Engineer: The target is cold shock-like protein CspA: METGIVKWFNDAKGFGFIMPENGGKDLFAHFSEIVGDGHKALIENQRVSYVTAQGAKGPHATQIRAM

The starting antibody Fv, with each chain numbered sequentially: VH: EVKLVESGGDLVKPGGSLKLSCAASGFTFSYYDMSWVRQTPDKRLEWVATIKASNGSTYYPDSVKGRFTISRDNAKNTLYLQIDSLKSEDTAIYFCARGELEDVEMYWGQGTSVTVSS VL: DIVMTQSPATLSVTPGDRVSLSCRASQTVYLMLHWYQQKSHESPRLLIKFANELESGIPSRFSGSGSGSDFTLSINSVEPEDVGVYYCQNRSGNTYTFGGGTKLEIK

Folding the sequences together gives this model.
């Protein structure tokens, strides 16, 4: 379980990027990986927990939760 | 080349069961969400199941929940759909579809035909 | 649940015609509206993503517009190869909804 800060999130298209707190490249974040019900979106500068997984276009965030 | 090949479609009686398979090749199967979408005889498309790559979670519409079970075997690059308690409304061509996380494209197989008739 | 309503059900045209196909959602889907084309005996193929972004390899005569709940697919000059059924599609969370389709045919 890792933590990071939401860099930006496009609410209309449902994706954005998370800056890992431990450093490294920004992680892709998709609304379908946000835990919870209803409209799933992230807010710039929101602190989140996540699990890094490998995808077709590189690493991305999964199991994304607001902290 | 990305390929999705569905199989297991058949003529079955109401109340019966059937298991569909989808063989995947040409991409890293374990990286992708996978779905089943069916096309009924009137050409309408209906999504019926998704399984997430990230954690194996499954999702279904209410119309099939409790009767349909999606599963995957990443070692065999194969997606499955177990269909129980078959109804006439389940008659359709069933497509295997590769979902997308970073791109929105669903990539579709060629379909396998299921007919539910007395 | 989201309901996607497409109109017209069938559109009969002459090559070279300009056509517009409508897709209306029962609630806002933002830009998460995608268009697929299905030709006879083929599986559906993505044409337009996020309402207005043309997919790679798709002819420029296709375009999309709209946001929220009211969307349009346009074909500037229909060609005979465009015959098929067109579907709008939305993903909400981990669920998917398709419109009922618009059949495009040549007179």
């Amino acid at each position: 379980m890792e933590t990071g800060i939401v860099k930006w999130f496009n609410d209309a298209k449902g994706f954005g990027f998370i800056m890992p707190e431990n450093g490294g490249k920004d992680l892709f974040a998709h609304f379908s990986e946000i835990v919870g019900d209803g409209h799933k979106a992230l807010i710039e500068n929101q602190r989140v927990s996540y699990v890094t997984a490998q995808g077709a276009k590189g690493p991305h965030a999964t199991q994304i939760r607001a902290m | 080349e990305v390929k999705l090949v569905e199989s297991g479609g058949d003529l079955v009686k109401p109340g019966g069961s059937l298991k569909l398979s989808c063989a995947a090749s040409g991409f890293t199967f374990s990286y992708y969400d996978m779905s089943w979408v069916r096309q009924t005889p009137d050409k309408r498309l209906e999504w019926v199941a998704t399984i997430k790559a990230s954690n194996g979670s499954t999702y279904y519409p209410d119309s099939v929940k409790g009767r349909f079970t999606i599963s995957r075997d990443n070692a065999k690059n194969t997606l499955y759909l177990q269909i129980d308690s078959l109804k006439s409304e389940d008659t359709a061509i069933y497509f295997c579809a590769r979902g997308e996380l970073e791109d929105v494209e669903m990539y579709w197989g060629q379909g396998t035909s299921v007919t539910v008739s007395s | 649940d989201i309901v996607m309503t497409q109109s017209p059900a069938t559109l009969s045209v002459t090559p070279g015609d300009r056509v517009s196909l409508s897709c209306r959602a029962s609630q806002t889907v933002y830009l998460m509206l995608h268009w697929y084309q299905q030709k006879s005996h083929e599986s559906p193929r993505l044409l337009i993503k996020f309402a207005n972004e043309l997919e790679s390899g798709i002819p420029s005569r296709f375009s999309g517009s709209g946001s929220g709940s009211d969307f349009t697919l346009s074909i500037n000059s229909v060609e005979p190869e465009d015959v098929g059924v067109y579907y709008c599609q939305n993903r909400s969370g981990n669920t998917y909804t398709f419109g009922g389709g618009t059949k495009l045919e040549i007179k």

Analyst: All structures and binding effects here are computed estimates, untested by experiment.

Engineer: If the starting design acquires heavy Tyr32Leu, which way does binding move?

Analyst: Probably nowhere. In CDR-H1, Tyr32 rests against target Ala56, which leucine only grazes, and heavy Tyr31 loses its own contact there. That packing seems to contribute little, so the start remains the incumbent.

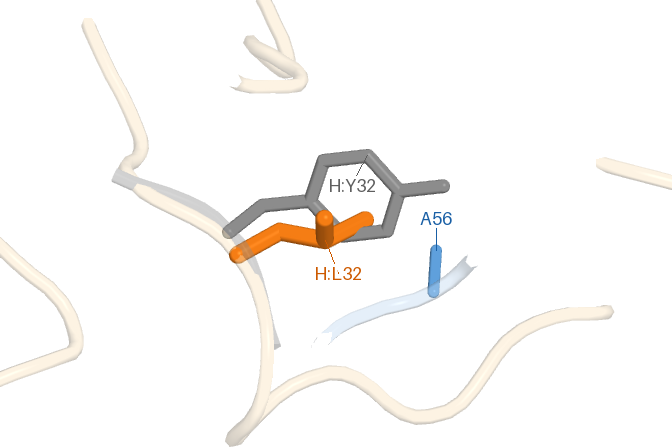
Heavy Tyr32Leu beside target Ala56, with the old side chain gray, the new one orange and the target blue. These views use one predicted model apiece and draw its polar contacts as dashes; the text follows the consensus of the predictions, so the two can differ.

Engineer: Does light Asn52Asp impair binding?

Analyst: No, predicted binding is left intact. Neither residue at this CDR-L2 position makes steady target contact, so the added charge has no obvious partner.

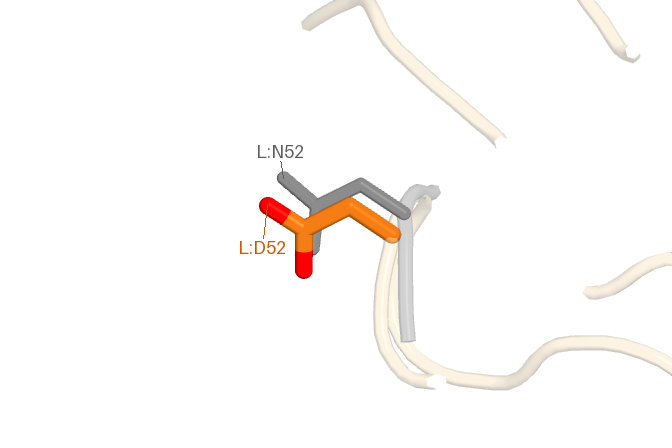
Light Asn52Asp, with no target residue close enough to draw.

Engineer: Evaluate heavy Tyr31Asp + light Tyr30Lys: better, worse or equivalent?

Analyst: A much worse binder, by prediction. Heavy Tyr31 lies against target Gln54, Gly55 and Ala56, and light Tyr30 against target Ala12 and His39. With both rings replaced by charges, the complex cannot be modeled reliably, and this variant alone cannot assign blame.

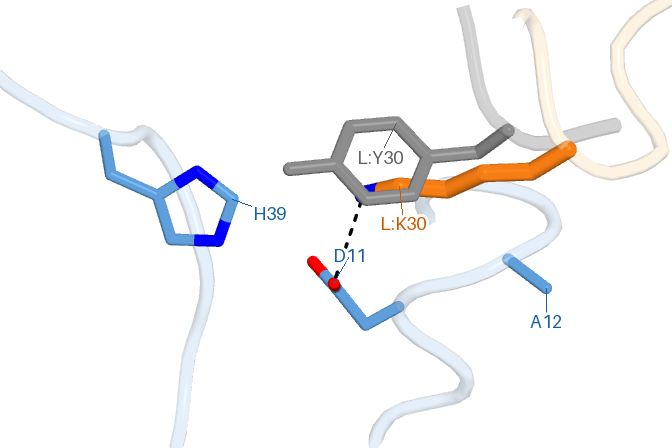
Light Tyr30Lys with target Asp11, Ala12 and His39.

Engineer: Quick check on heavy Tyr31Glu: gain, loss or wash?

Analyst: A predicted loss. Glutamate touches target Gly55 and hydrogen-bonds to the Ala56 backbone, but gives up packing on Gln54 and Ala56. A broad ring probably covers this stretch of small residues better than a flexible acid.

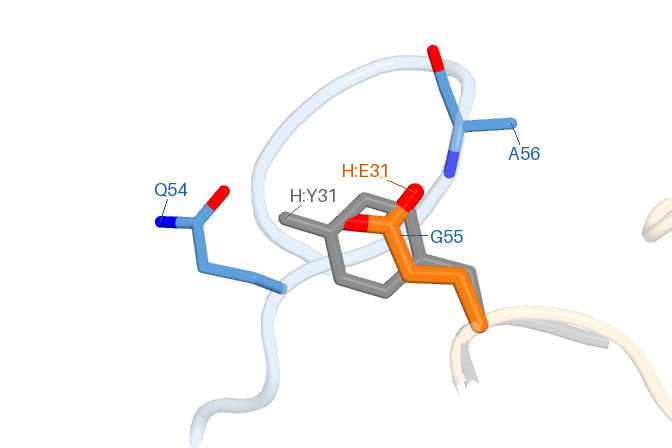
Heavy Tyr31Glu with target Gln54, Gly55 and Ala56.

Engineer: Can I order heavy Glu100Asp + light Met32Ile without losing binding?

Analyst: Yes, it should hold steady. In CDR-H3, Asp100 brushes target Lys57, where glutamate had no steady partner. In CDR-L1, Met32 touches target Ala12, Lys13 and Phe31, while isoleucine keeps only Phe31. Light Tyr30 and Leu31 also let go of Ala12, including a backbone hydrogen bond, at no apparent net cost.

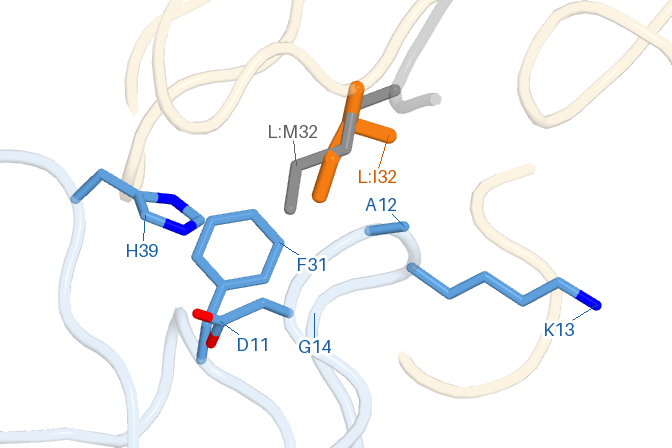
Light Met32Ile with target residues including Ala12, Lys13 and Phe31.

Engineer: How does light Met32Arg stack up against the incumbent?

Analyst: Roughly level in predicted binding. Arginine keeps the packing on target Lys13 and Phe31 and hydrogen-bonds to the Asp11 and Ala12 backbone. The cost of shedding water from its charge may cancel the new bonds.

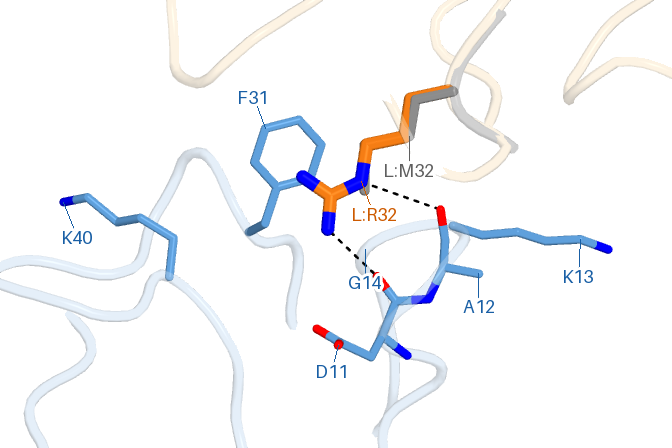
Light Met32Arg with target residues including Asp11, Ala12, Lys13 and Phe31.

Engineer: Suppose the incumbent acquires heavy Glu100Asp + heavy Val104Gln. Where does binding go?

Analyst: Most likely it stays flat. Neither original residue holds the target, nor does Asp100. Gln104 reaches the target Lys13 backbone, but that hydrogen bond may merely replace one to water.

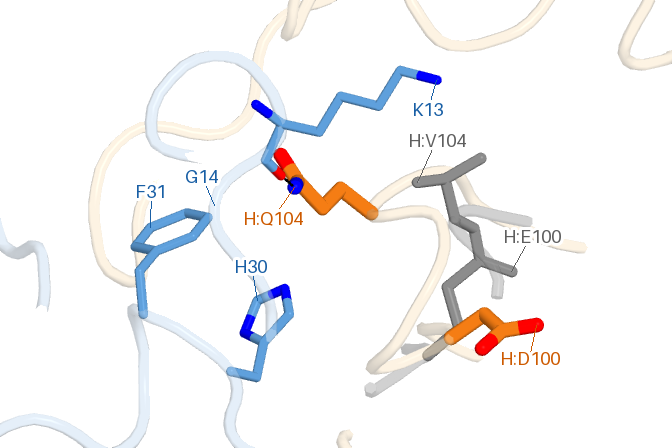
Heavy Val104Gln + heavy Glu100Asp with target Lys13, Gly14, His30 and Phe31.

Engineer: Does heavy Glu102Trp + light Leu31Tyr + light Met32Glu + light Arg91Asn impair binding?

Analyst: Yes, severely, in the prediction. Heavy Glu102 normally lies on target Phe28 and Lys57, light Leu31 and Met32 cover Ala12 and Lys13, and light Arg91 engages Phe31 and Ser32. The variant has no dependable bound arrangement, so no single mutation can be blamed.

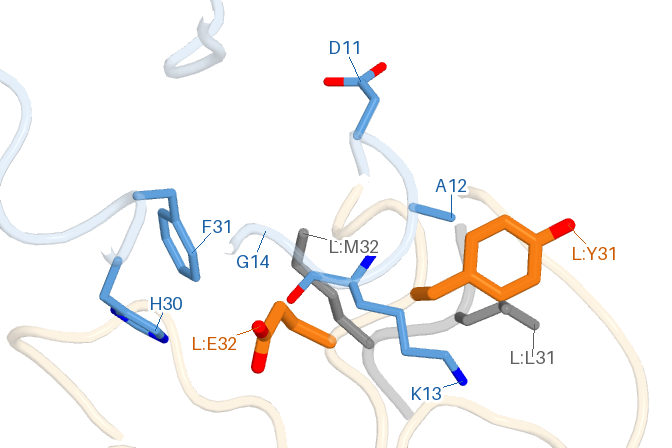
Light Leu31Tyr + light Met32Glu with target residues including Ala12, Lys13 and Phe31.

Engineer: Is light Tyr30Lys alone better, worse or equivalent?

Analyst: Equivalent, as modeled. Lysine keeps target Ala12 and exchanges His39 for Asp11. This tolerance points to heavy Tyr31Asp, or the combination, as the likelier problem in the earlier pair.

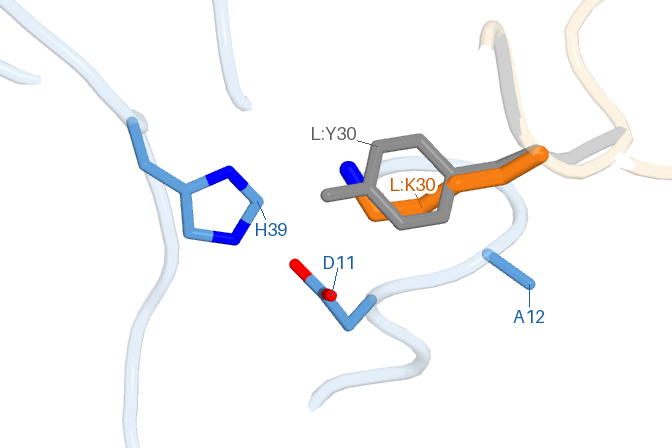
Light Tyr30Lys with target Asp11, Ala12 and His39.

Engineer: Light Leu31Pro + light Asn94Val: gain, loss or wash?

Analyst: A loss, by prediction. Leu31 bonds backbone to backbone with target Ala12, and Asn94 in CDR-L3 bonds to the target Ser32 backbone. Proline restricts a loop and lacks an amide hydrogen, while valine's side chain cannot hydrogen-bond. Either could matter, but the variant's placement is too uncertain to tell.

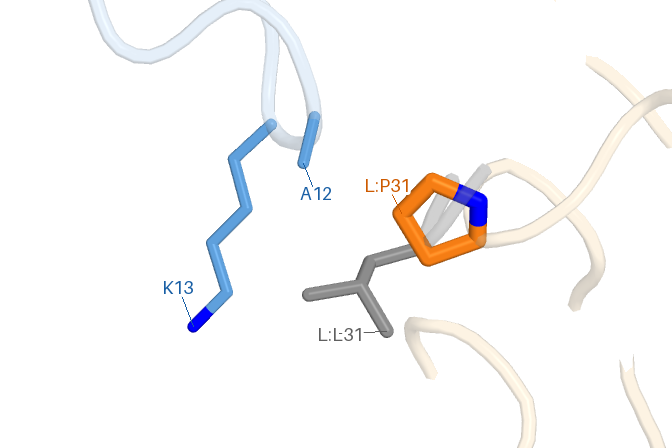
Light Leu31Pro with target Ala12 and Lys13.

Engineer: Can I order heavy Tyr32Phe + light Arg91Gln without worrying about binding?

Analyst: Yes, predicted binding improves greatly, and this becomes the incumbent. Heavy Phe32 still rests on target Ala56. Light Gln91 stays against target Phe31 but drops arginine's hydrogen bond to Ser32. Those contacts don't explain the gain. Removing a hydroxyl or a charge may make burial cheaper, though neither mutation is isolated.

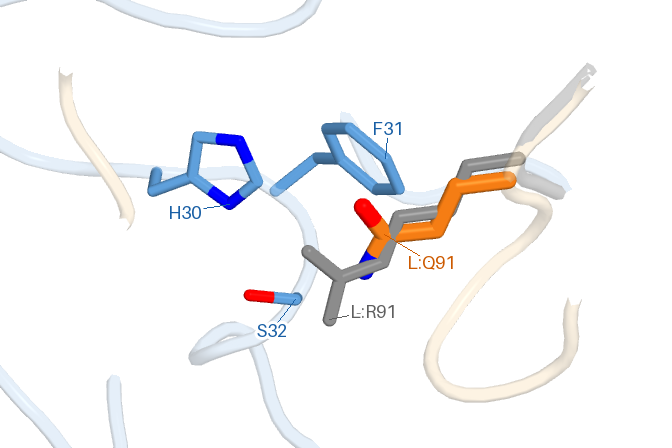
Light Arg91Gln with target His30, Phe31 and Ser32.

Engineer: How does light Glu53Trp compare with the incumbent?

Analyst: Far behind in predicted binding. Glu53 in CDR-L2 forms a salt bridge with target Lys13, which tryptophan hardly reaches. That lysine apparently needs a countercharge more than a large ring.

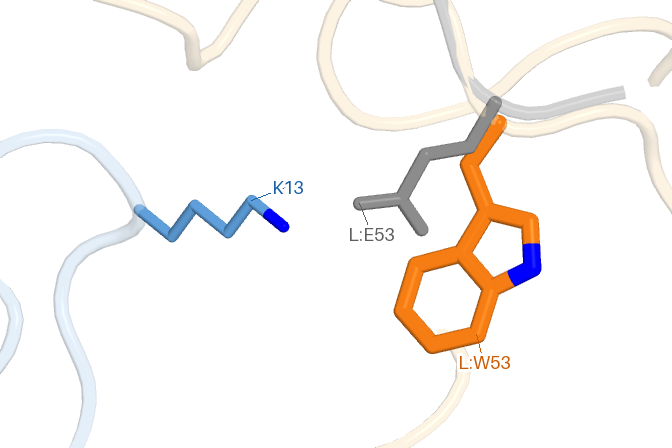
Light Glu53Trp with target Lys13.

Engineer: With heavy Phe32Tyr + heavy Asn55Asp + light Met32Arg + light Gln91Arg, which way would binding move?

Analyst: Sharply downward, most likely. Heavy Tyr32 and light Arg91 keep target Ala56 and Phe31, respectively. Light Arg32 again bonds to the target backbone, and heavy Asp55 loses asparagine's faint touch on target Gln63. Undoing both beneficial-pair mutations is the simplest explanation, though the other two may contribute.

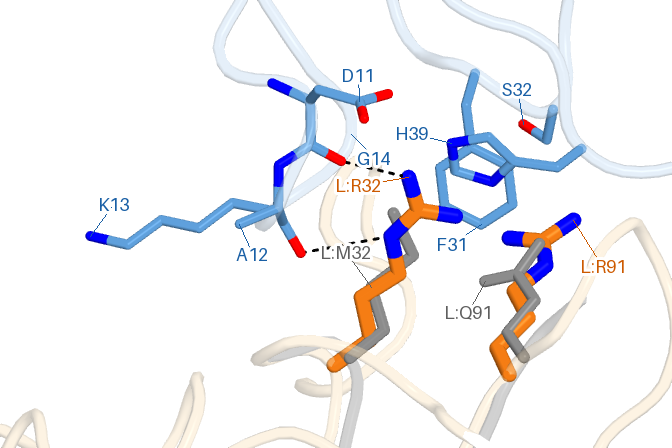
Light Met32Arg + light Gln91Arg with target residues including Asp11, Ala12, Phe31 and Ser32.

Engineer: Does heavy Tyr31Asn + heavy Asn55Glu hurt binding?

Analyst: Yes, the predicted damage is large. Asn31 retains target Gln54 but loses Gly55 and Ala56. In CDR-H2, Glu55 trades the faint Gln63 contact for a place near target Glu33, a like charge. Lost coverage and repulsion are both plausible causes.

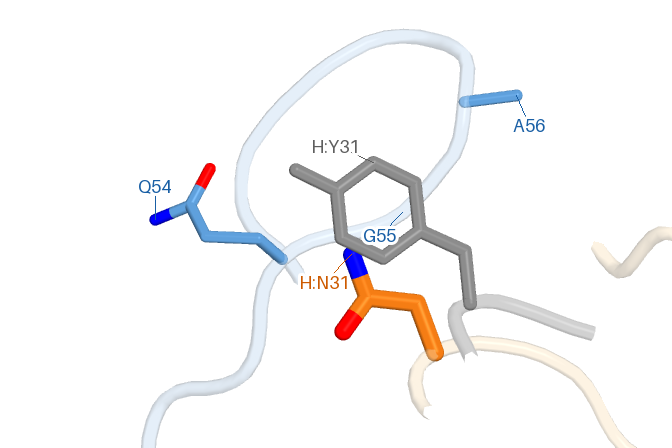
Heavy Tyr31Asn with target Gln54, Gly55 and Ala56.

Engineer: Evaluate light Gly93Tyr: better, worse or equivalent?

Analyst: Computed to be equivalent. This CDR-L3 glycine skims target Phe31, Ser32 and Lys40, whereas tyrosine settles on Gly38 and His39. Heavy Glu100 gains packing on target Ala56, but light Gln91 loses Phe31 and light Asn94 loses its Ser32 bond. The exchanges seem to cancel, so glycine stays.

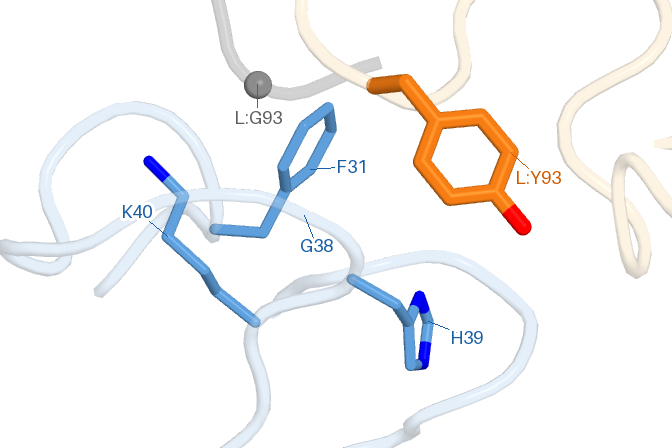
Light Gly93Tyr with target Phe31, Gly38, His39 and Lys40.

Engineer: Quick check on heavy Phe32Trp: gain, loss or wash?

Analyst: A large predicted loss. Both rings touch target Ala56, so contacts don't account for it. Since leucine was tolerated earlier, the bulkier indole may be crowding its surroundings.

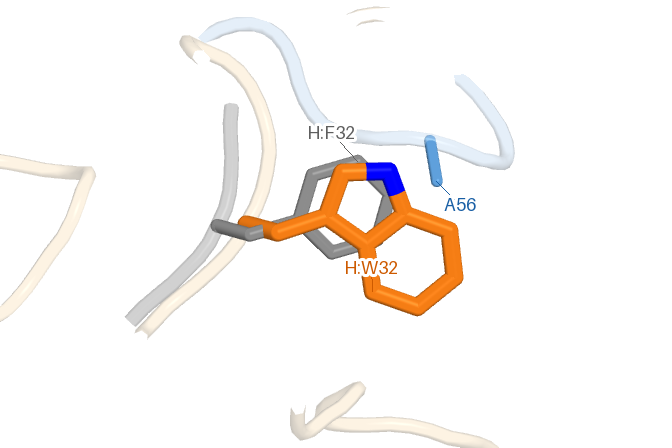
Heavy Phe32Trp with target Ala56.

Engineer: Can I order heavy Glu100Asp + heavy Val104Gln + light Val29Ile + light Met32Ile without losing binding?

Analyst: Yes, binding should improve, and all four carry forward. Heavy Gln104 hydrogen-bonds to target His30, where valine had no partner, and Asp100 gives up slight contact with target Ala56 and Lys57. Light Ile32 keeps target Lys13 and Phe31 but not Ala12, and light position 29 stays off the target. Heavy Leu101 also loses target His60. Three of these mutations were neutral in earlier pairs, so the gain could reflect Ile29, the combination or the changed background.

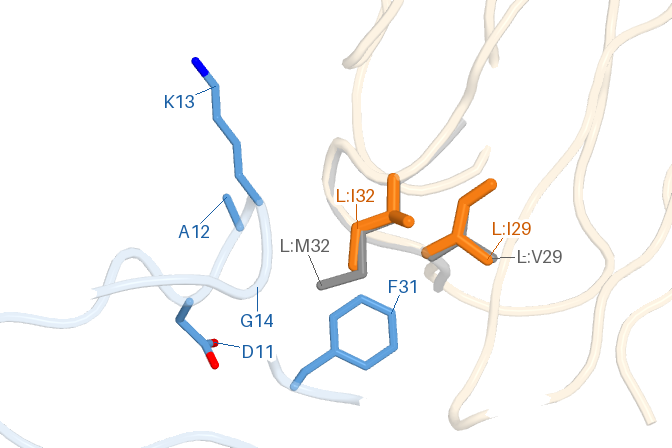
Light Met32Ile + light Val29Ile with target residues including Ala12, Lys13 and Phe31.

Engineer: How does heavy Gly99Asn stack up against the incumbent?

Analyst: Ahead in predicted binding, so it is kept. Neither residue steadily contacts the target, while heavy Phe32 loses target Ala56 and heavy Gln104 loses its bond to target His30. Contacts offer no explanation, though replacing glycine might steady CDR-H3.

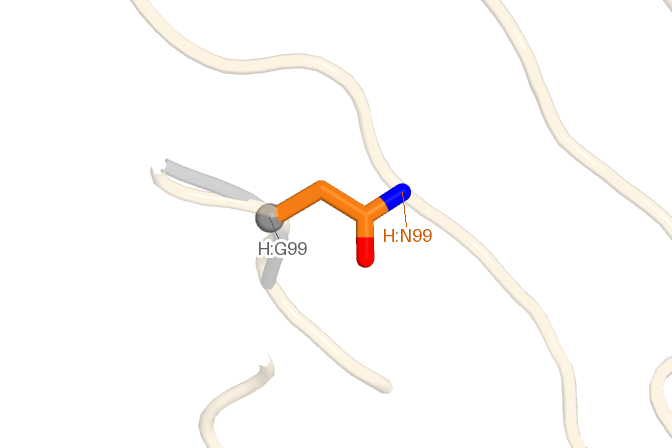
Heavy Gly99Asn, with no target residue close enough to draw.

Engineer: Which design is best overall?

Analyst: That last variant: VH: EVKLVESGGDLVKPGGSLKLSCAASGFTFSYFDMSWVRQTPDKRLEWVATIKASNGSTYYPDSVKGRFTISRDNAKNTLYLQIDSLKSEDTAIYFCARNDLEDQEMYWGQGTSVTVSS VL: DIVMTQSPATLSVTPGDRVSLSCRASQTIYLILHWYQQKSHESPRLLIKFANELESGIPSRFSGSGSGSDFTLSINSVEPEDVGVYYCQNQSGNTYTFGGGTKLEIK

It carries heavy Tyr32Phe + Gly99Asn + Glu100Asp + Val104Gln and light Val29Ile + Met32Ile + Arg91Gln. Its interface is modeled with confidence, and its predicted binding is far better than the start's.

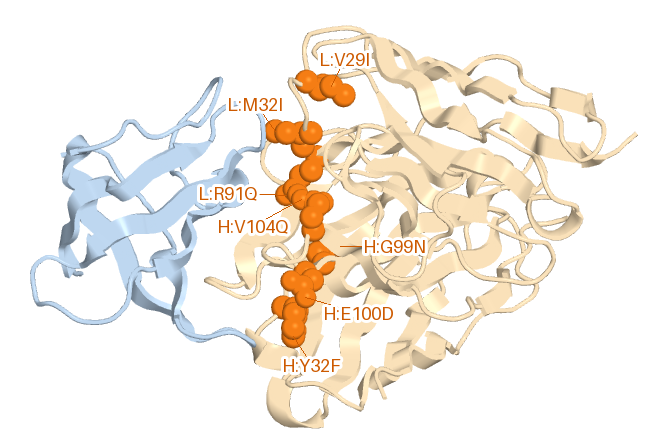
The final complex, target pale blue and binder pale orange, with side chains that differ from the start as orange spheres.

Engineer: What does this target want from a binder?

Analyst: The predictions favor an aromatic at heavy 31 covering target Gln54 through Ala56, and an acid at light 53 pairing with target Lys13. Around target Phe31, the best design uses uncharged light Ile32 and Gln91, with light Leu31 and Asn94 bonding to the target backbone nearby.

It also retains heavy Lys52 and Ser54 at target Glu33, heavy Leu101 on His30, heavy Glu102 on Phe28, heavy Asp103 paired with Lys57, and light Phe50 on Lys13 and Phe15, although none is tested singly. Light 30, 52 and 93 tolerate the substitutions tried.

The predictions discourage acidic or small polar residues at heavy 31, tryptophan at heavy 32 or light 53, and, less certainly, another acid near target Glu33. They favor keeping heavy Phe32 with light Gln91, and show no consistent reward for simply adding hydrogen bonds.